# Tuning a minibinder against a C-type lectin domain

The target is a C-type lectin domain-containing protein from Percomorphaceae.

Target sequence: MFWSGSVPHDFQWVDAEHACIKVGGNLASIHSPEENVFLAQLIERVTGHRLHTWIGGHDAVREGTWLWSDGTEFDYVRWSLGEPNNYGIEHCIEMNWGGNYWNDQKCHHGKPFVCAKDL

Starting binder: VSKKRLYGISYGNGLVAFAIENEEEASEEELKTVVEAALEFGISEEQLKKHSERVAKVLEKLR

This is the structural model for those sequences.
């Protein structure tokens, strides 16, 4: 595991995805509880906090239909109790909400983000 | 097939960090791919050299 670098500040979800694409990745997808815990711990180690952080899930094309921006199957969820609540304008997934859970959030909020690239 | 992923994190002060799952299990070729990706993400060679002796050796071979 290695750390370091300098990049621009918090991005809206779409700008975060573009930044990830520019370097050959996508916003991270999560497919198991082990991956969810790994990323939550990684974010805490890097930043000192369990920051609310963009990952690649969205339902912006059709509410209630969740997709990963990297095109992988949406086969695992870790929604907080009562989420997603389908308020019609919260189409993007942030992780680390209320612990290790996911929340649907307004895509235009600026947040930390995590990119992933298959090796 | 084992899928190892390189993760990059960005947050408010512009910090980027990279990680792979189970780095100690990574082959030298997998580690080379990670180092190349980190360079594309803008991680400096000096920061990569500080990460570990394995990464420093991989970086020297890439030149």
């Amino acid at each position: 595991m290695f750390w370091s670098g300098s990049v621009p500040h918090d991005f809206q979800w779409v700008d975060a995805e573009h930044a990830c694409i520019k370097v050959g990745g996508n916003l991270a997808s999560i497919h198991s509880p082990e991956e969810n815990v790994f990323l939550a711990q990684l974010i805490e180690r890097v930043t000192g906090h369990r920051l609310h952080t963009w990952i690649g899930g969205h339902d912006a094309v059709r509410e209630g239909t969740w997709l990963w921006s990297d095109g992988t199957e949406f086969d695992y969820v870790r929604w907080s109790l009562g989420e997603p609540n389908n308020y019609g304008i919260e189409h993007c997934i942030e992780m680390n909400w209320g612990g290790n859970y996911w929340n649907d959030q307004k895509c235009h909020h600026g947040k930390p983000f995590v990119c992933a690239k298959d090796l | 097939v084992s899928k190892k992923r390189l993760y990059g994190i960005s947050y408010g002060n512009g910090l980027v960090a990279f990680a792979i799952e189970n780095e100690e299990e990574a082959s030298e070729e997998e580690l080379k791919t990670v180092v190349e990706a980190a360079l594309e993400f803008g991680i400096s060679e000096e920061q990569l050299k500080k990460h570990s002796e394995r990464v420093a050796k991989v970086l020297e071979k890439l030149r």

The structures and all effects on binding described here come from computation, not experiment.

## Design 1

With S10H + Y11N + E21F + R63K, predicted binding is stronger than for the starting binder, which cannot be placed reliably on the target. In the binder's first strand, H10 makes a backbone hydrogen bond with target F113 and rests against F113 and C115. Binder N11 meets target W3, while F21, in the second strand, lies against target E34, E35 and F38. Binder K63 makes no lasting contact. No single change can be credited, and all four enter the template, the running best on which later changes are made.

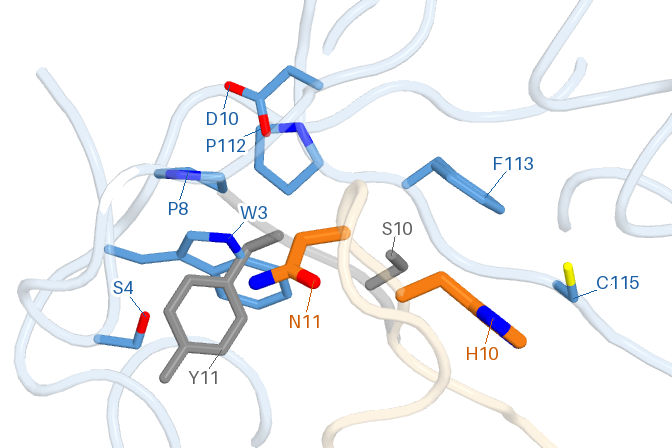
Y11N and S10H near target W3, F113 and C115, with old side chains gray, new ones orange and target residues blue. Only one of the repeated predictions is pictured each time, with dashes for its possible hydrogen bonds; some don't hold up in repeat predictions, and the text doesn't count them.

## Design 2

G8L is expected to enhance affinity greatly. Glycine offers only a backbone hydrogen bond to target C115. Leucine keeps that bond and adds a nonpolar side chain against target V23 and C115. Nearby, binder R5, Y7 and H10 gain contacts with target A116, L42 and F11 respectively, while contacts with target A28 and S29 disappear. Leucine probably both covers a hydrophobic patch and steadies the strand, since glycine is a poor strand former. G8L joins the template.

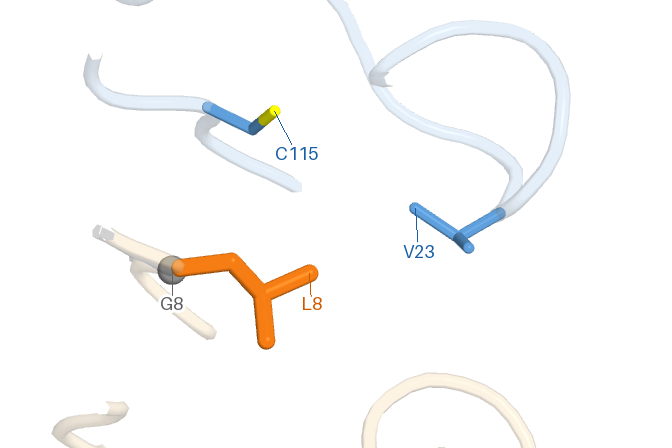
G8L beside target V23 and C115.

## Design 3

R5K + L6E + Y7E + F41L is expected to hurt badly, leaving no reliable binding mode. In the template, Y7 sits among target F38, L39, L42, V114 and A116, and binder F41 covers target V23, F113 and C115 from the helix. Burying glutamate in place of Y7 is a likely problem, though the other changes may contribute. The template stays.

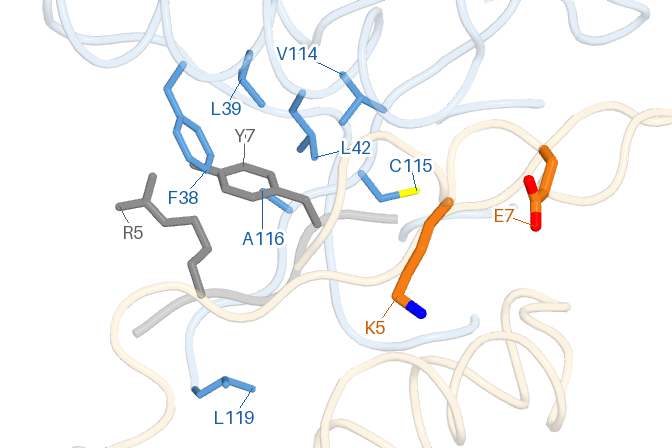
Y7E and R5K laid onto the template's pose, near target F38, L39, L42 and A116.

## Design 4

R5E + L15K + E40K leaves predicted binding about the same and is not kept. Binder R5 forms salt bridges with target E35 and D118, whereas E5 loses them and brings a like charge near D118. Binder K15 has no steady partner, and K40 only grazes target K22 and V23. The salt bridges seem to matter little, perhaps because water screens them, unless the other changes compensate.

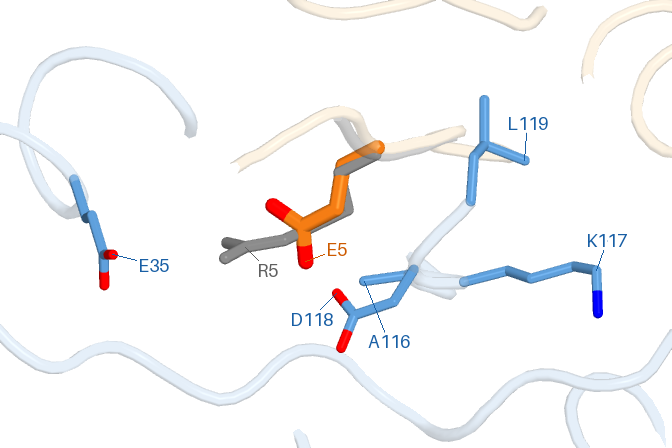
R5E with target E35, A116 and D118.

## Design 5

Predicted binding is much weaker with L6Q + L8H + A17S + F21N, and the set is dropped. The template's L6, L8, A17 and F21 lean on target K117, V23 and C115, V46, and F38 respectively. All become more polar, and no convincing complex emerges. Lost nonpolar packing is a reasonable explanation, particularly at position 8.

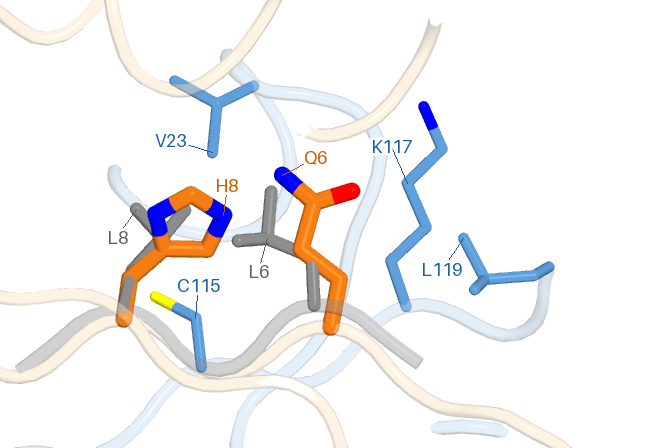
L8H and L6Q near target V23, C115 and K117.

## Design 6

A19I alone is expected to reduce affinity sharply. Binder A19, in the second strand, touches target L42, and with isoleucine the binder has no dependable placement. The space against the target helix probably fits a methyl group but not a larger, branched side chain. Alanine stays.

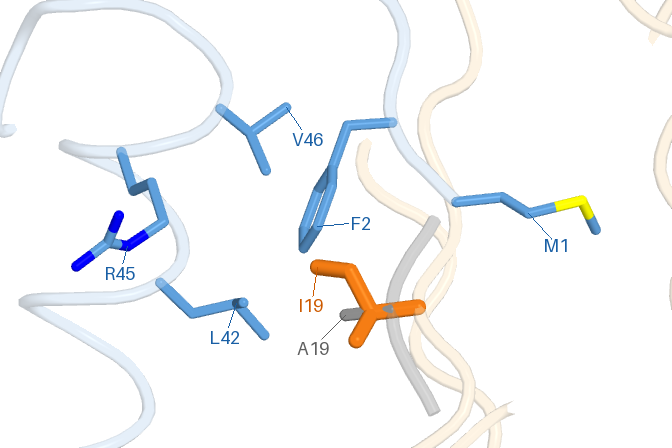
A19I near target L42, R45 and V46.

## Design 7

The L6W + L8I + N11S variant is expected to be a much weaker binder and is set aside. Binder W6 spreads beyond target K117 onto V23, G25, C115, A116 and L119. Meanwhile, binder I8 keeps its backbone bond but loses leucine's packing on target V23 and C115, and binder S11 only brushes target T47 and nearby residues. The broad tryptophan contact does not rescue the design and may itself be a liability.

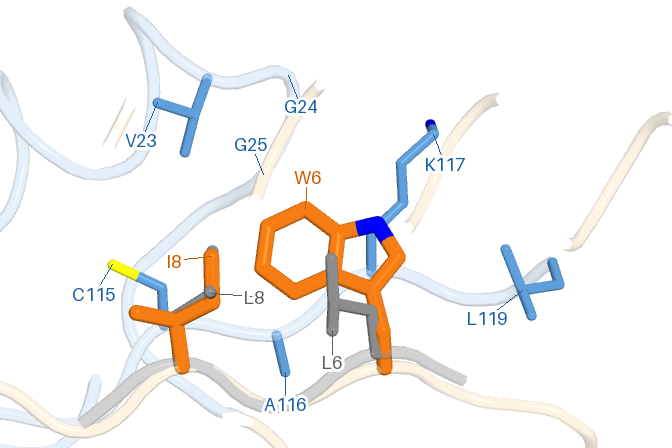
L6W and L8I with target V23, C115, K117 and L119.

## Design 8

By itself, L6F makes predicted binding much weaker, so leucine remains. The backbone bond to target K117 survives, but the side chain now rests on target L119 instead of K117. Binder I9 loses target I43, while binder A37 gains target V23. The ring may nudge the strand out of its best fit, although these modest shifts hardly explain so large a loss.

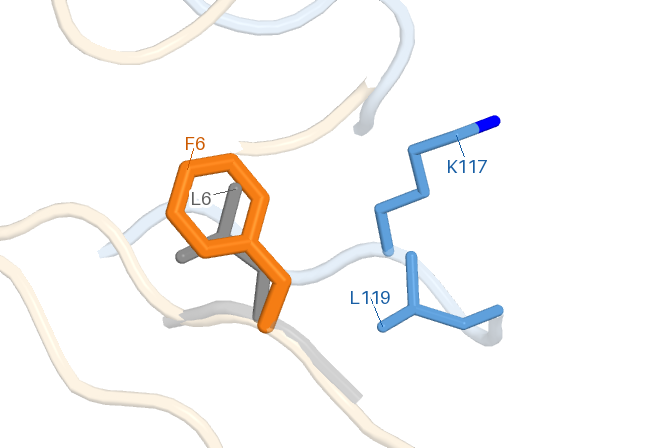
L6F beside target K117 and L119.

## Design 9

K4A + R5H + G12M + E30W is expected to hurt severely and is not adopted. In the template, K4 makes a backbone bond with target L119, binder E30 also touches L119, and binder G12 skims the target loop from P8 to D10. The variant has no trustworthy pose. Bulk at positions 12 and 30 could crowd both ends of the strand, but the causes cannot be separated.

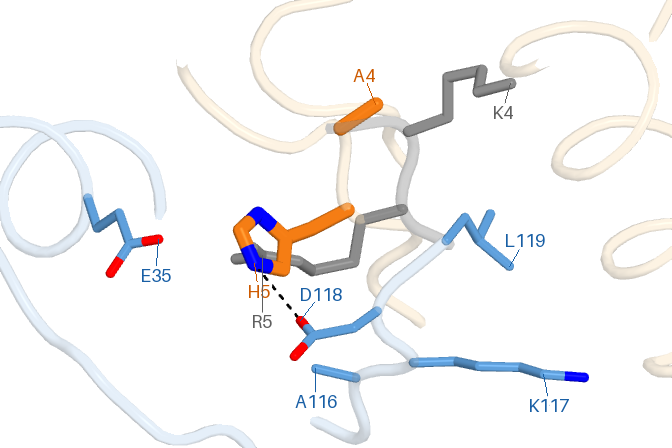
R5H and K4A near target E35, D118 and L119.

## Design 10

For K3Y + L8W + I9L + T33V, predicted binding is far weaker. Binder Y3 loses lysine's salt bridge to target D118. Binder W8 extends to target A116 and K117, while binder L9 keeps target I43 and V46 but gives up L42 and V114. The binder shifts, and its Y7 also leaves target L42. Tryptophan may be too large here, or leucine the wrong shape at position 9. Nothing is carried forward.

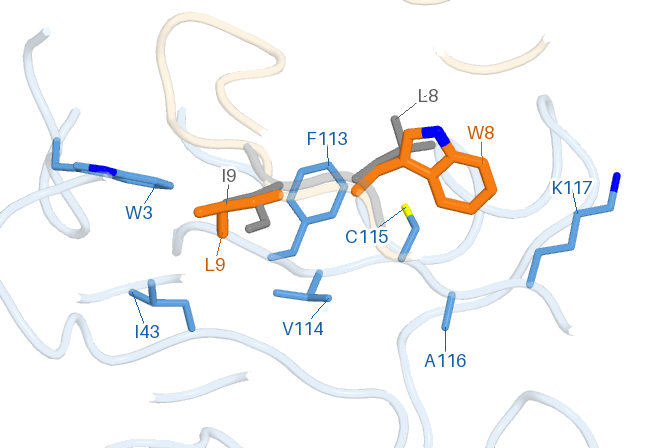
L8W and I9L with target I43, V114, C115 and K117.

## Design 11

L15E is expected to make little difference and is not retained. Binder L15 only grazes target V46 and T47, and glutamate makes no lasting contact, though binder I9 loses target I43. Together with L15K in design 4, this suggests a peripheral position that accepts either charge.

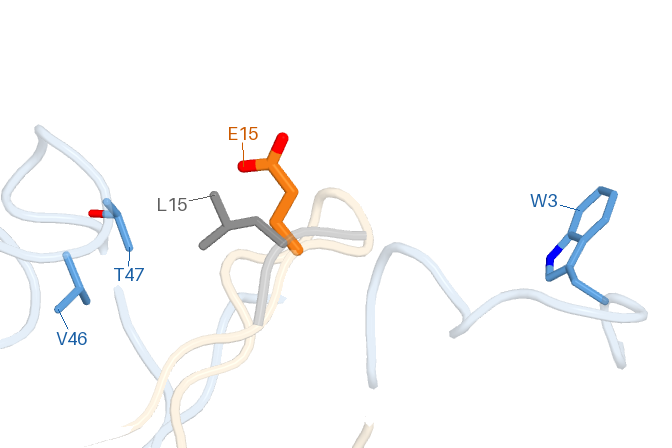
L15E near target W3, V46 and T47.

## Design 12

R5E + Y7L + H10Y + E30W is expected to reduce affinity greatly, with no reliable complex, so the template stands. R5E is tolerated in design 4, which points toward the other changes. Leucine may fill the Y7 site poorly, tyrosine may not fit where H10 meets target F11 and F113, or tryptophan may crowd target L119.

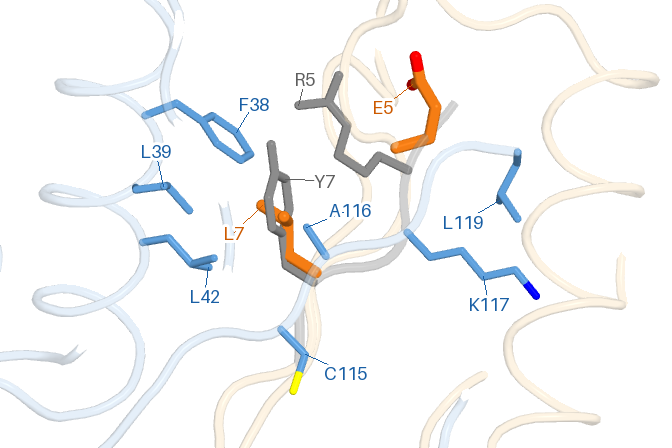
Y7L and R5E near target F38, L39, L42 and A116.

## Design 13

Y7Q is expected to give a far weaker binder. Glutamine replaces the ring that lies on target F38, L39, L42, V114 and A116, and the binder no longer settles into a clear position. This isolates position 7: its hydrophobic site appears to need a broad ring, consistent with the earlier sets containing Y7E and Y7L. Tyrosine stays.

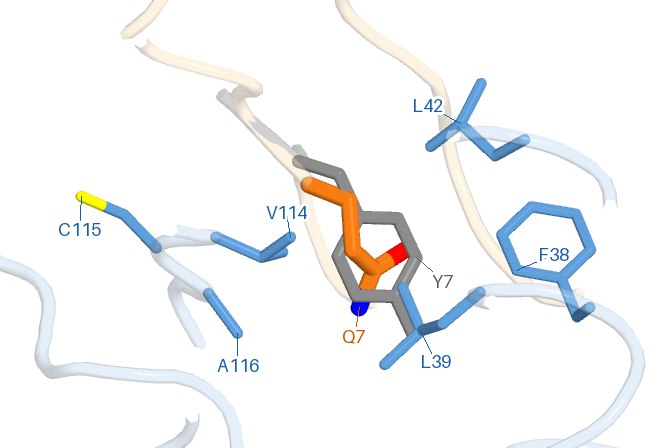
Y7Q among target F38, L39, L42, V114 and A116.

## Design 14

With R5G + I9K + A17R, predicted binding is much weaker and the placement becomes uncertain. The template's I9 nestles among target L42, I43, V46 and V114, with binder A17 also on V46. Long, charged side chains probably suit this nonpolar surface poorly, and glycine may loosen the strand. The set is discarded.

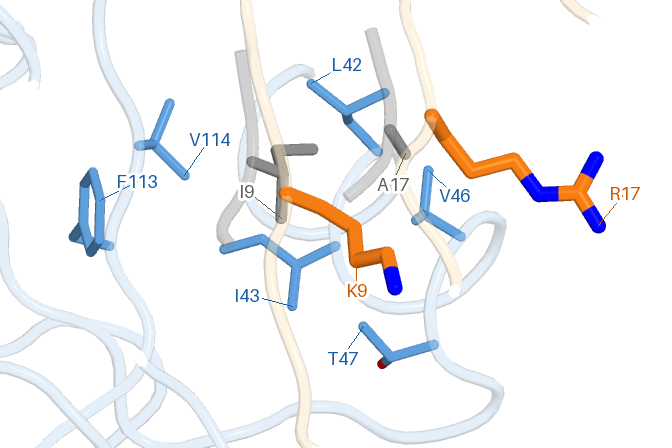
I9K and A17R near target L42, I43, V46 and V114.

## Design 15

N11Y + F21L + I43V is expected to help, and it becomes the template. Where binder N11 touches only target T47, the restored tyrosine hydrogen-bonds to the backbone of target V46 and lies against T47, L51 and P112. Binder L21 retains just a light touch on target F38, binder V43 has no steady contact, and binder Y7 loses target V114. The new tyrosine contacts are the most visible gain, but their effect is not isolated.

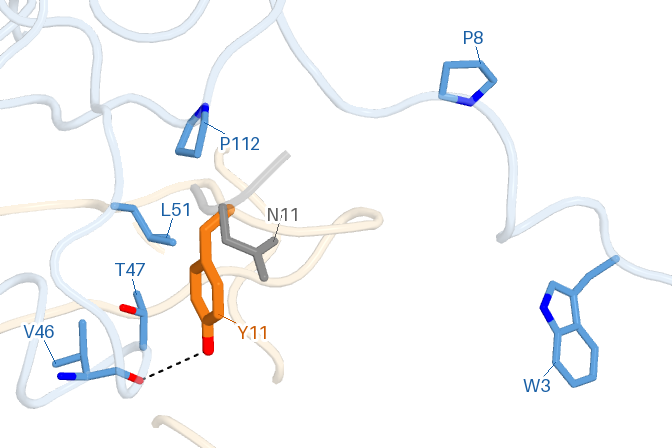
N11Y with target V46, T47, L51 and P112.

## Design 16

Predicted binding becomes far weaker with A17L + V34I + A37Y, and none is kept. Binder L17 and I34 still meet target V46 and L119 respectively, and binder Y37 now presses on target K117. However, binder L6, E30 and E40 lose their packing on target K117, L119 and V23. The extra bulk may prop the binder's helix away from the target.

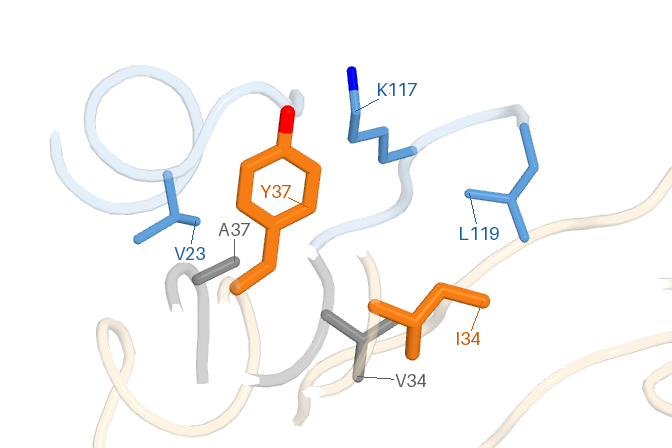
A37Y and V34I near target V23, K117 and L119.

## Design 17

V1M + H10S + Y11S + N13P leaves expected affinity roughly unchanged, so the template holds. Binder S10 keeps its backbone bond and packing with target F113 but loses F11, and binder S11 retains only target P112. Binder M1 and P13 make little or no contact. New contacts may compensate, including binder L8 on target C115 and a hydrogen bond from the binder's G12 backbone to target D10. The rings at positions 10 and 11 thus seem replaceable in this setting.

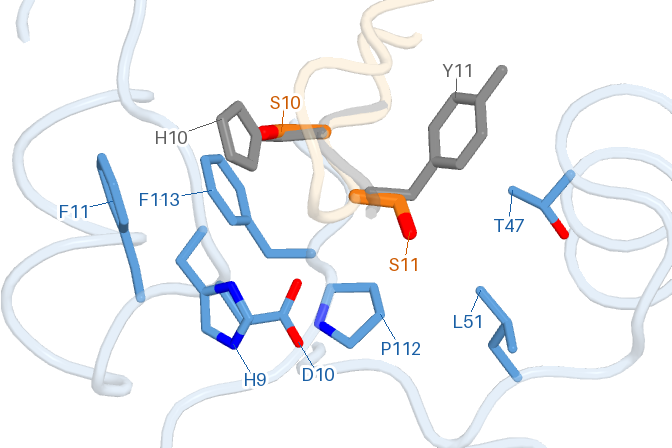
H10S and Y11S near target F11, T47, P112 and F113.

## Design 18

L6F + H10S + Y11A + E36K is expected to reduce affinity and is not kept. Binder F6 touches target K117 and L119, binder S10 loses target F11, and binder A11 keeps only target T47. Binder K36 has no steady partner. L6F is a plausible cause given design 8, though trimming positions 10 and 11 may also matter.

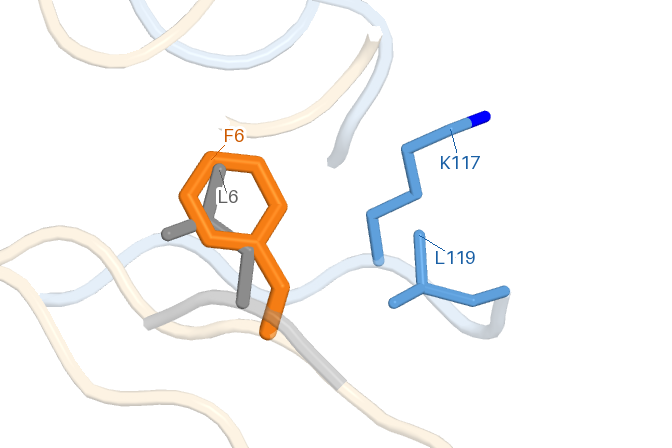
L6F with target K117 and L119.

## What this target wants from a binder

Design 15 is the best overall, with a confidently modelled interface and far stronger predicted binding than the start. Its net changes are G8L + S10H + E21L + I43V + R63K, since position 11 has returned to tyrosine.

Final binder: VSKKRLYLIHYGNGLVAFAILNEEEASEEELKTVVEAALEFGVSEEQLKKHSERVAKVLEKLK

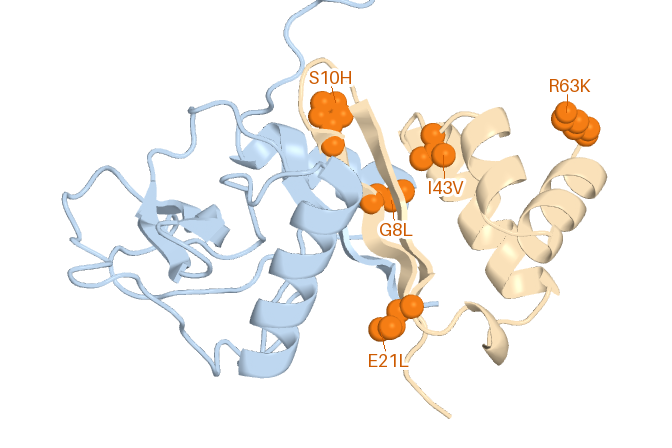
The final complex, with the target pale blue, the binder pale orange and side chains that differ from the start as orange spheres.

The predictions favor a binder strand that pairs with the target's last strand and tail, through backbone bonds from binder K4, L6, L8 and H10 to target L119, K117, C115 and F113. On one face, they favor leucine at binder positions 6 and 8, against target K117 and V23, with the helix's F41 alongside. On the other, they favor aromatic Y7 and branched, nonpolar I9 against the target helix from F38 to V46, backed by small alanines at binder positions 17 and 19.

Binder H10 and Y11 extend the interface but appear more adaptable, and positions 5, 15 and 40 can accept altered charge. The predictions argue against polar or charged side chains at positions 7 to 9, large rings at 6 or 8, and added bulk at 19 and probably at 17 or on the facing side of the binder's helix. At these sites, they favor a nonpolar side chain that fits over one that simply touches more of the target.